Biochemist: The target is a DUF4288 domain-containing protein from Pseudomonadota: MPLEQHIYEFSLYNSEVRDLIQAGERHNQLDDGWADQRYIQVRAQDEAKAKTEIERRYPERKGYVYSSVIKFDD

The starting nanobody, numbered sequentially along its chain, is: QVQLQESGGGLVQPGGSLRLSCAASGSISEFDAVGWYRQDPGKGRELVALIYNDGDLDYAGSVKGRFTISRDNAKNTVYLEMSSLKPEDTAVYYCNAEKMLGEGISENFWGQGTQVTVSS

Predicted structure:
């Protein structure tokens, strides 16, 4: 049997980018697309592990705001 | 940000056929996979069919032999040909595009959904 993995979809945006775009400016490191919700899927054994993995890439301390998480049926 | 728009849903009798279309606002060849999911009210969203950038296909077991996924890169459009439809196929069908980001992580893009209803 393969390892049990599930797909978790997080919706998130970057508040620093959103604030800058609304002010008519651009973030110096992140693209404008981060002003809008984006949908990032993570394959992991459970939601907590999925969150740990995605936070390494999109940490809340860098302005990322996590709006929801959905587990997909596989 | 690519935008996806589904069309072709509707009401059909059992045994009937429908063709779903998904028009993308940008190039679908830039995605690692494109395809279709479906969702019943109160249930999780489930895979129906995917076509990968290398041409590989993936179908849910419940639709194999009845559904055919294809794409037209020149028109930036993904199709789902549905035949031998059953009441169990009733759902909202969502177009999906996936971009792999590595390490088990991907970005996904979704359409608004189109209703397919199969009733006697």
């Amino acid at each position: 049997m393969p390892l049990e993995q599930h797909i978790y979809e997080f919706s998130l945006y970057n508040s620093e980018v959103r604030d800058l775009i609304q002010a008519g400016e651009r973030h110096n490191q992140l693209d404008d697309g981060w002003a809008d919700q984006r949908y990032i899927q993570v394959r992991a054994q459970d939601e907590a592990k999925a969150k740990t993995e995605i936070e390494r890439r999109y940490p809340e301390r860098k302005g990322y705001v996590y709006s929801s998480v959905i587990k997909f049926d596989d | 940000q690519v935008q996806l728009q589904e069309s072709g849903g509707g009401l059909v009798q059992p045994g009937g056929s429908l063709r779903l279309s998904c028009a993308a606002s940008g190039s679908i060849s830039e995605f690692d996979a494109v395809g279709w999911y479906r969702q019943d009210p109160g249930k999780g969203r489930e895979l129906v069919a995917l076509i990968y950038n290398d041409g590989d296909l993936d179908y849910a077991g419940s639709v194999k032999g009845r559904f055919t996924i294809s794409r037209d890169n020149a028109k930036n459009t993904v199709y789902l040909e549905m035949s031998s439809l059953k009441p169990e196929d009733t759902a909202v069908y969502y177009c999906n595009a996936e971009k792999m980001l590595g390490e088990g992580i991907s970005e996904n893009f979704w359409g608004q959904g189109t209703q397919v209803t199969v009733s006697s």

Structural biologist: Every structure and outcome here is a computed prediction, with no binding measured.

Biochemist: Round one is Glu98Val + Leu101Ile + Gly104Tyr + Glu107Ile, in the binder's CDR3. On the target, Glu98 grazes Gln41, Leu101 and Gly104 make backbone hydrogen bonds to Arg57 and Arg43, and Glu107 salt-bridges Arg38 and rests on Ile40. Harmful or helpful?

Structural biologist: Very harmful, apparently: no reliable complex is predicted. Losing the salt bridge may matter, but four changes share the blame. The starting design remains our reference.

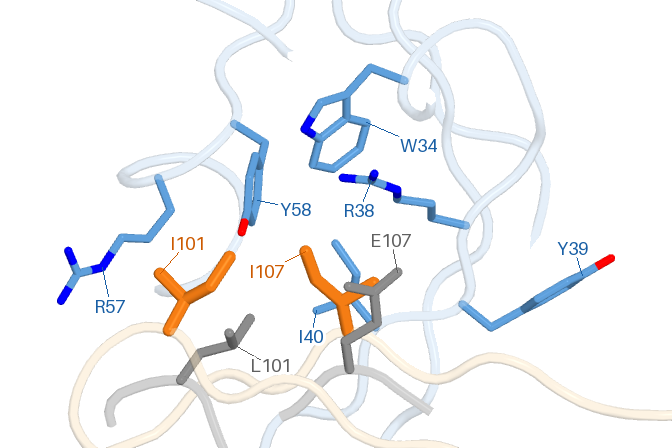
Glu107Ile and Leu101Ile near target Arg38, Ile40 and Arg57, with old side chains gray, new ones orange and target residues blue. Throughout, dashed lines are the polar contacts of just the one model drawn; the text follows the consensus of the predictions, so the two can differ.

Biochemist: In Glu98Ala + Leu101Met + Ile105Arg + Ser106Thr, Ile105 starts against target Val42, and Ser106 pairs backbones with target Gln41. What happens to binding?

Structural biologist: It is predicted to weaken sharply, with no dependable placement. Arginine may suit that greasy contact poorly, though it isn't tested alone.

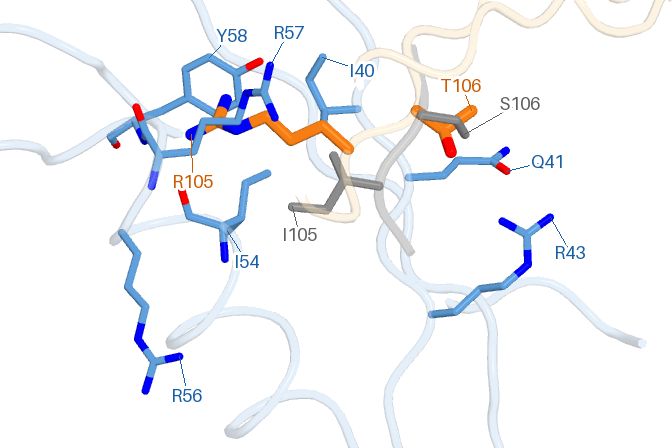
Ser106Thr and Ile105Arg overlaid on the earlier pose, near target Ile40, Gln41 and Arg57.

Biochemist: Does Ile105Met alone, at that Val42 contact, retain, exceed or fall short of the reference's binding?

Structural biologist: It exceeds it in the prediction and becomes the reference. Methionine keeps target Val42 and reaches Ile54 and Arg57 on the helix, probably because it is longer and more flexible. Binder Leu101 also settles against target Ile40.

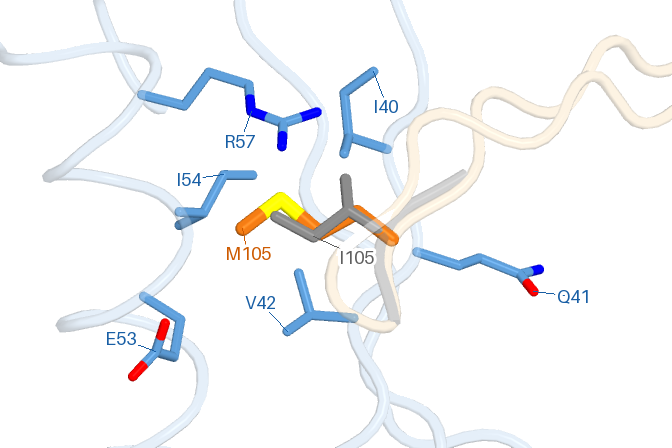
Ile105Met among target Val42, Ile54 and Arg57.

Biochemist: Gly104Arg adds a side chain where the binder pairs backbones with target Arg43. Does it hurt or help?

Structural biologist: Neither, apparently, so we keep glycine. The modelled arginine preserves the pairing, lies against Arg43 and salt-bridges target Glu53, while binder Met105 loses target Arg57. Extra contacts need not bring a gain.

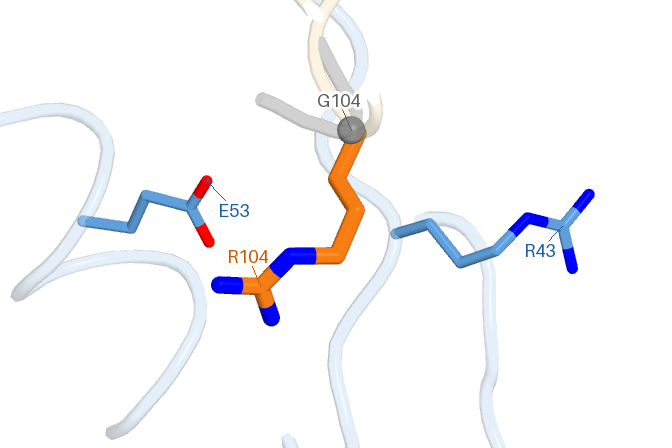
Gly104Arg with target Arg43 and Glu53.

Biochemist: Next is Glu98Trp + Gly102Ala + Ser106Ala + Glu107His. Gly102 only brushes target Arg57; the others contact target Gln41, Arg38 and Ile40. What is the consequence?

Structural biologist: Much weaker predicted binding, without a credible pose. The acid facing Arg38 is gone again, though the other mutations could contribute.

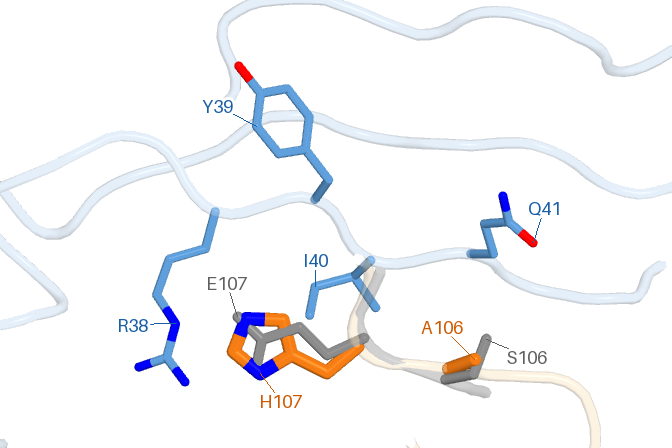
Ser106Ala and Glu107His overlaid on the earlier pose, near target Arg38, Ile40 and Gln41.

Biochemist: Glu107Leu changes only the residue touching target Arg38 and Ile40. How does it compare with the reference?

Structural biologist: It falls far short, with no convincing complex predicted. Leucine could cover Ile40 but cannot pair with Arg38's charge, which suggests the salt bridge anchors the loop.

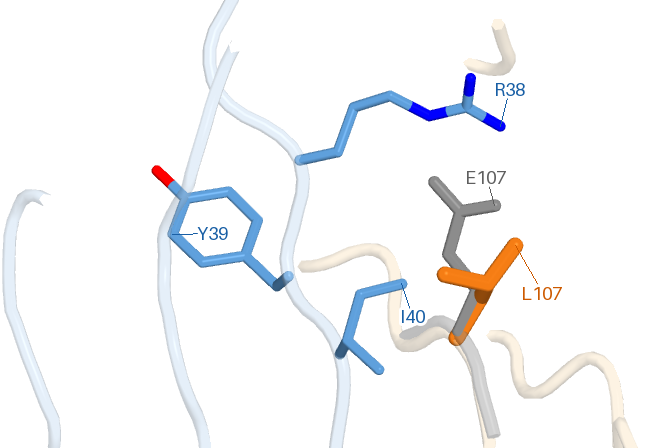
Glu107Leu overlaid on the earlier pose, beside target Arg38 and Ile40.

Biochemist: Now Glu98Leu + Gly102Pro + Ser106Gly + Asn108Phe. Asn108 pairs backbones with target Tyr39 and leans on Gln41. Is the set harmful or helpful?

Structural biologist: Harmful, the model suggests. Phenylalanine adds packing on target Glu9 and Phe72, but binder Leu101 and Gly104 lose their hydrogen bonds to target Arg57 and Arg43. Proline and glycine may reshape the loop, though no single cause is isolated.

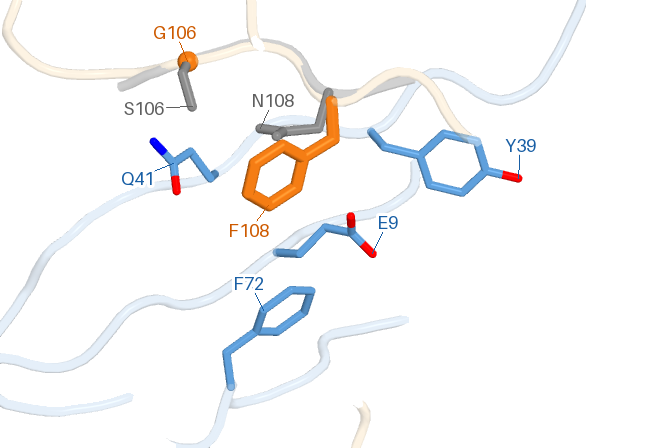
Asn108Phe and Ser106Gly with target Glu9, Tyr39, Gln41 and Phe72.

Biochemist: What does Gly104Asp do, at the backbone pairing with target Arg43?

Structural biologist: Predicted binding is essentially unchanged, and glycine stays. Aspartate keeps the pairing and touches Arg43, while binder Met105 again loses target Arg57. With either charge tolerated, the backbone seems to be what counts.

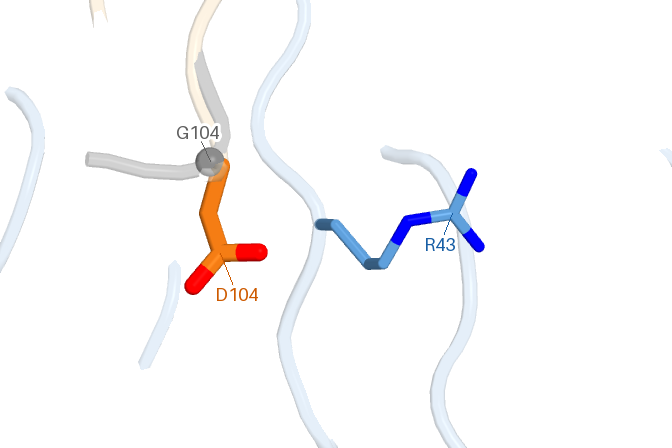
Gly104Asp beside target Arg43.

Biochemist: Take Glu98Pro + Gly102Ser + Glu103Gln + Glu107Asp. Like Gly102, Glu103 just skims target Arg57, while Glu107 holds target Arg38. Does this match, beat or trail the reference?

Structural biologist: It trails badly, with no trustworthy pose predicted. Aspartate keeps the charge but may be too short; proline could equally be disrupting the loop's base.

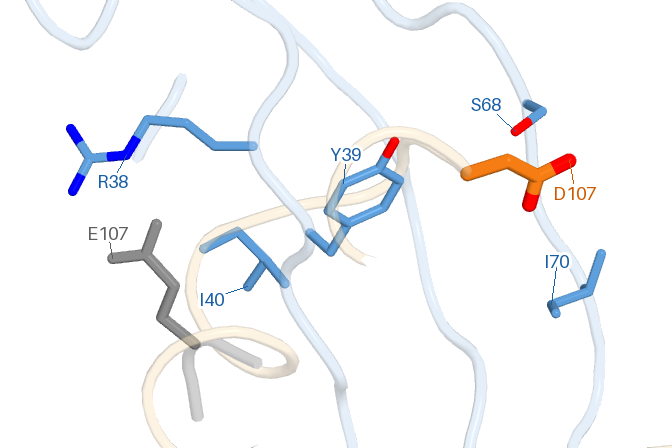
Glu107Asp overlaid on the earlier pose, near target Arg38, Tyr39 and Ile40.

Biochemist: Asn108His alters the residue lying along target Tyr39 and Gln41. Harmful or helpful?

Structural biologist: Helpful, apparently, and it joins Met105 in the reference. The modelled histidine keeps both contacts and hydrogen-bonds to Gln41, as asparagine did at the start but no longer does. Its polar ring probably suits both packing and bonding.

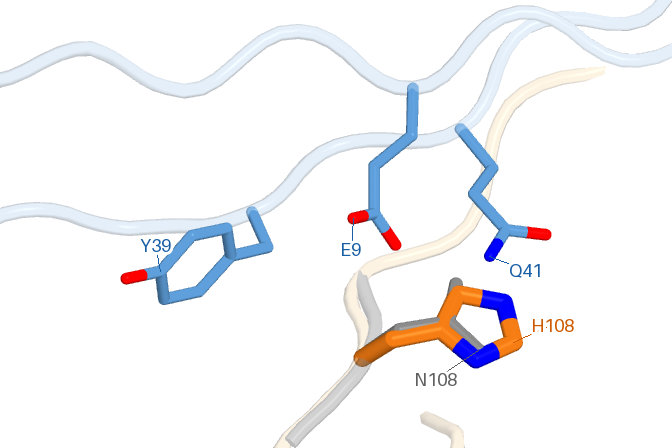
Asn108His with target Glu9, Tyr39 and Gln41.

Biochemist: How does Ser106Thr, at the backbone pairing with target Gln41, affect binding?

Structural biologist: It weakens in the prediction. The pairing survives, but binder Met105 trades target Val42 for Glu53. The extra bulk may nudge its neighbor out of place.

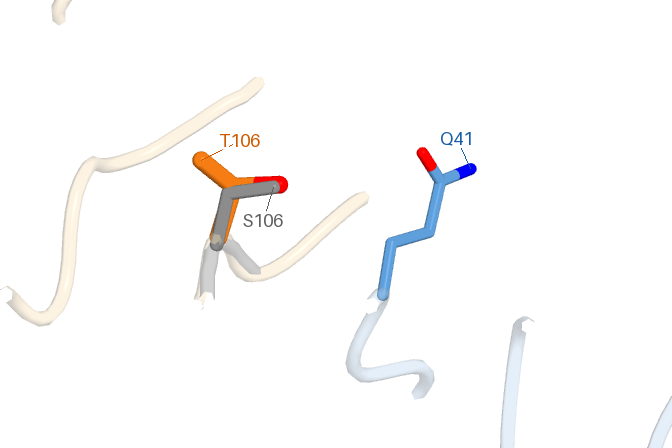
Ser106Thr beside target Gln41.

Biochemist: Consider Leu101Phe + Gly104Ser + Met105Phe + His108Ile. Leu101 and Met105 now share target Ile40 and Arg57, Met105 also meets Val42 and Ile54, and the other two hold target Arg43, Tyr39 and Gln41. Where does it stand against the reference?

Structural biologist: Far below, as the model finds no reliable placement. Two rigid rings may crowd the same patch, and isoleucine lacks histidine's hydrogen-bonding ring, but these effects can't be separated.

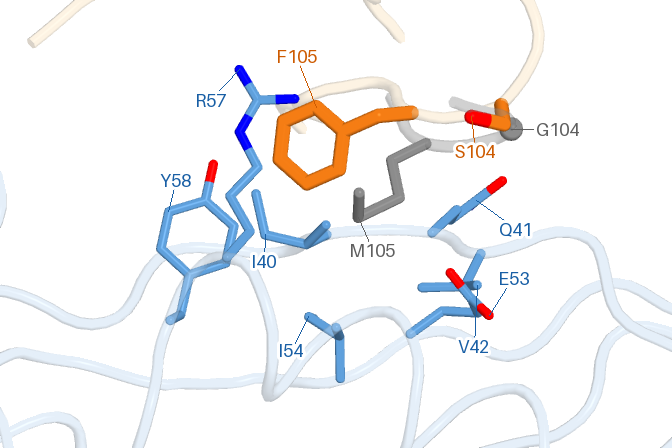
Met105Phe and Gly104Ser overlaid on the earlier pose, near target Val42, Ile54 and Arg57.

Biochemist: Then comes Val34Met + Tyr52Ala + Gly102Ser + Gly104Asn. Val34 in CDR1 and Tyr52 in CDR2 make no steady contact; the glycines sit by target Arg57 and Arg43. Does this hurt or help?

Structural biologist: It helps, by the prediction, and all four enter the reference. Of these, only Asn104 steadily contacts the target, keeping the backbone pairing. Binder Met105 swaps target Arg57 for Glu53, and binder Leu101 loses its hydrogen bond to Arg57. The contacts don't explain the gain, and no one mutation can take credit.

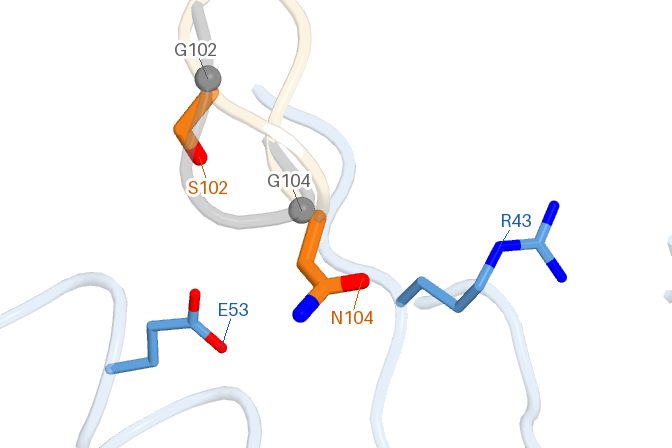
Gly104Asn and Gly102Ser with target Arg43 and Glu53.

Biochemist: What follows from Ser106Phe, again opposite target Gln41?

Structural biologist: Weaker predicted binding. The backbone pairing persists, but binder Glu107 comes off target Ile40. As with threonine, a larger side chain seems to disturb a neighbor.

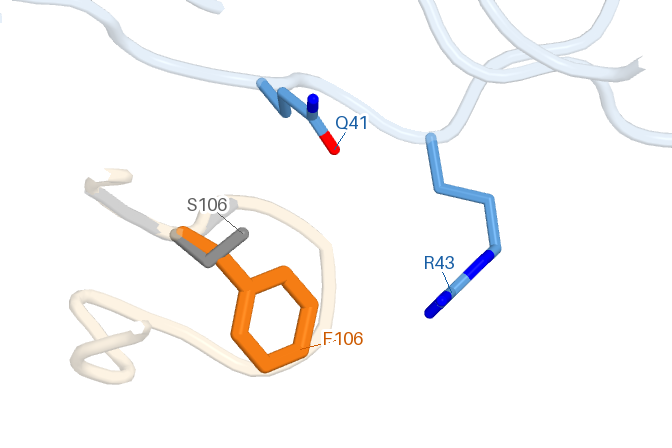
Ser106Phe near target Gln41 and Arg43.

Biochemist: Glu30Lys reverses a CDR1 charge with no steady target contact. Does it retain, exceed or fall short of the reference's binding?

Structural biologist: It retains it in the model and isn't adopted. Lysine finds no partner either, probably being too far away.

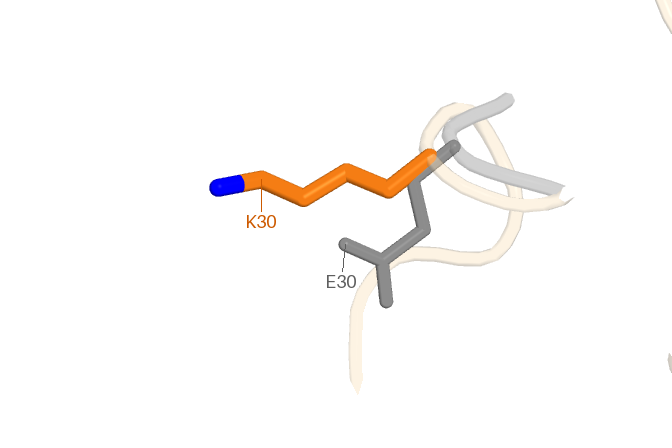
Glu30Lys, with no target residue close enough to draw.

Biochemist: Asp58Glu lengthens a CDR2 acid that also has no lasting contact. Harmful or helpful?

Structural biologist: Neither, apparently. The modelled glutamate still doesn't engage the target, so the reference stands.

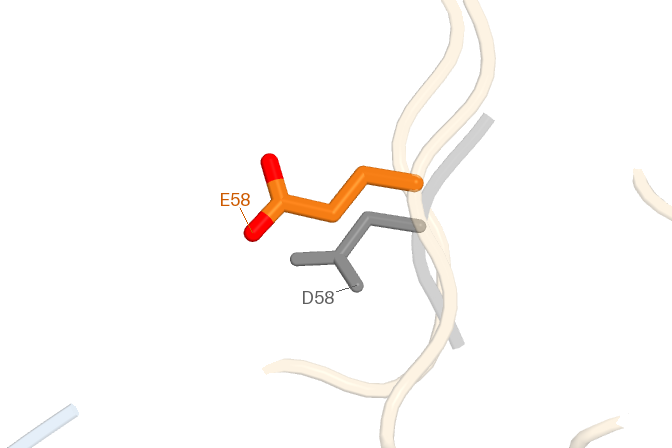
Asp58Glu, with no target residue within drawing range.

Biochemist: Which design is best overall?

Structural biologist: The one carrying Val34Met + Tyr52Ala + Gly102Ser + Gly104Asn + Ile105Met + Asn108His. It is predicted to bind far better than the start, with a confidently modelled interface: QVQLQESGGGLVQPGGSLRLSCAASGSISEFDAMGWYRQDPGKGRELVALIANDGDLDYAGSVKGRFTISRDNAKNTVYLEMSSLKPEDTAVYYCNAEKMLSENMSEHFWGQGTQVTVSS

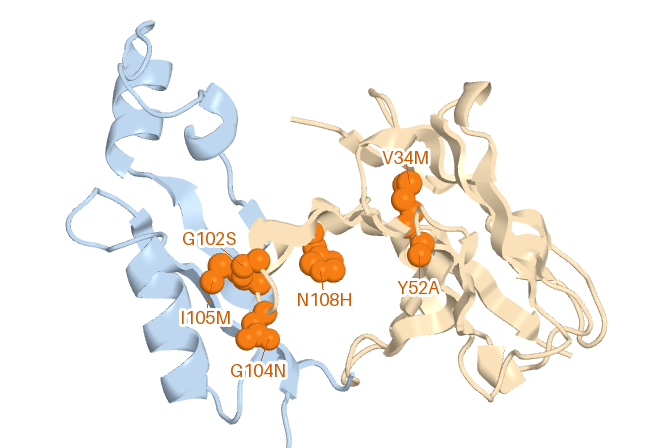
The final complex, with the target pale blue, the binder pale orange and mutated side chains as orange spheres.

Biochemist: What does this target want from a binder?

Structural biologist: The predictions favor a CDR3 running alongside its strand, with binder positions 104, 106 and 108 pairing backbones with target Arg43, Gln41 and Tyr39. Position 104 tolerates varied side chains, 106 does best as a small serine, and 108 as histidine, hydrogen-bonding to Gln41. They favor glutamate at 107 facing target Arg38, and flexible, hydrophobic methionine at 105 against target Ile40, Val42 and Ile54, with binder Leu101 nearby. Framework Tyr37, Arg45 and Trp110, never varied, cover target Phe72, and Trp110 also engages target Glu9 and Tyr39.

They argue against replacing Glu107, enlarging Ser106 or changing four CDR3 residues at once, and show little to gain from the substitutions tried at binder positions 30 and 58.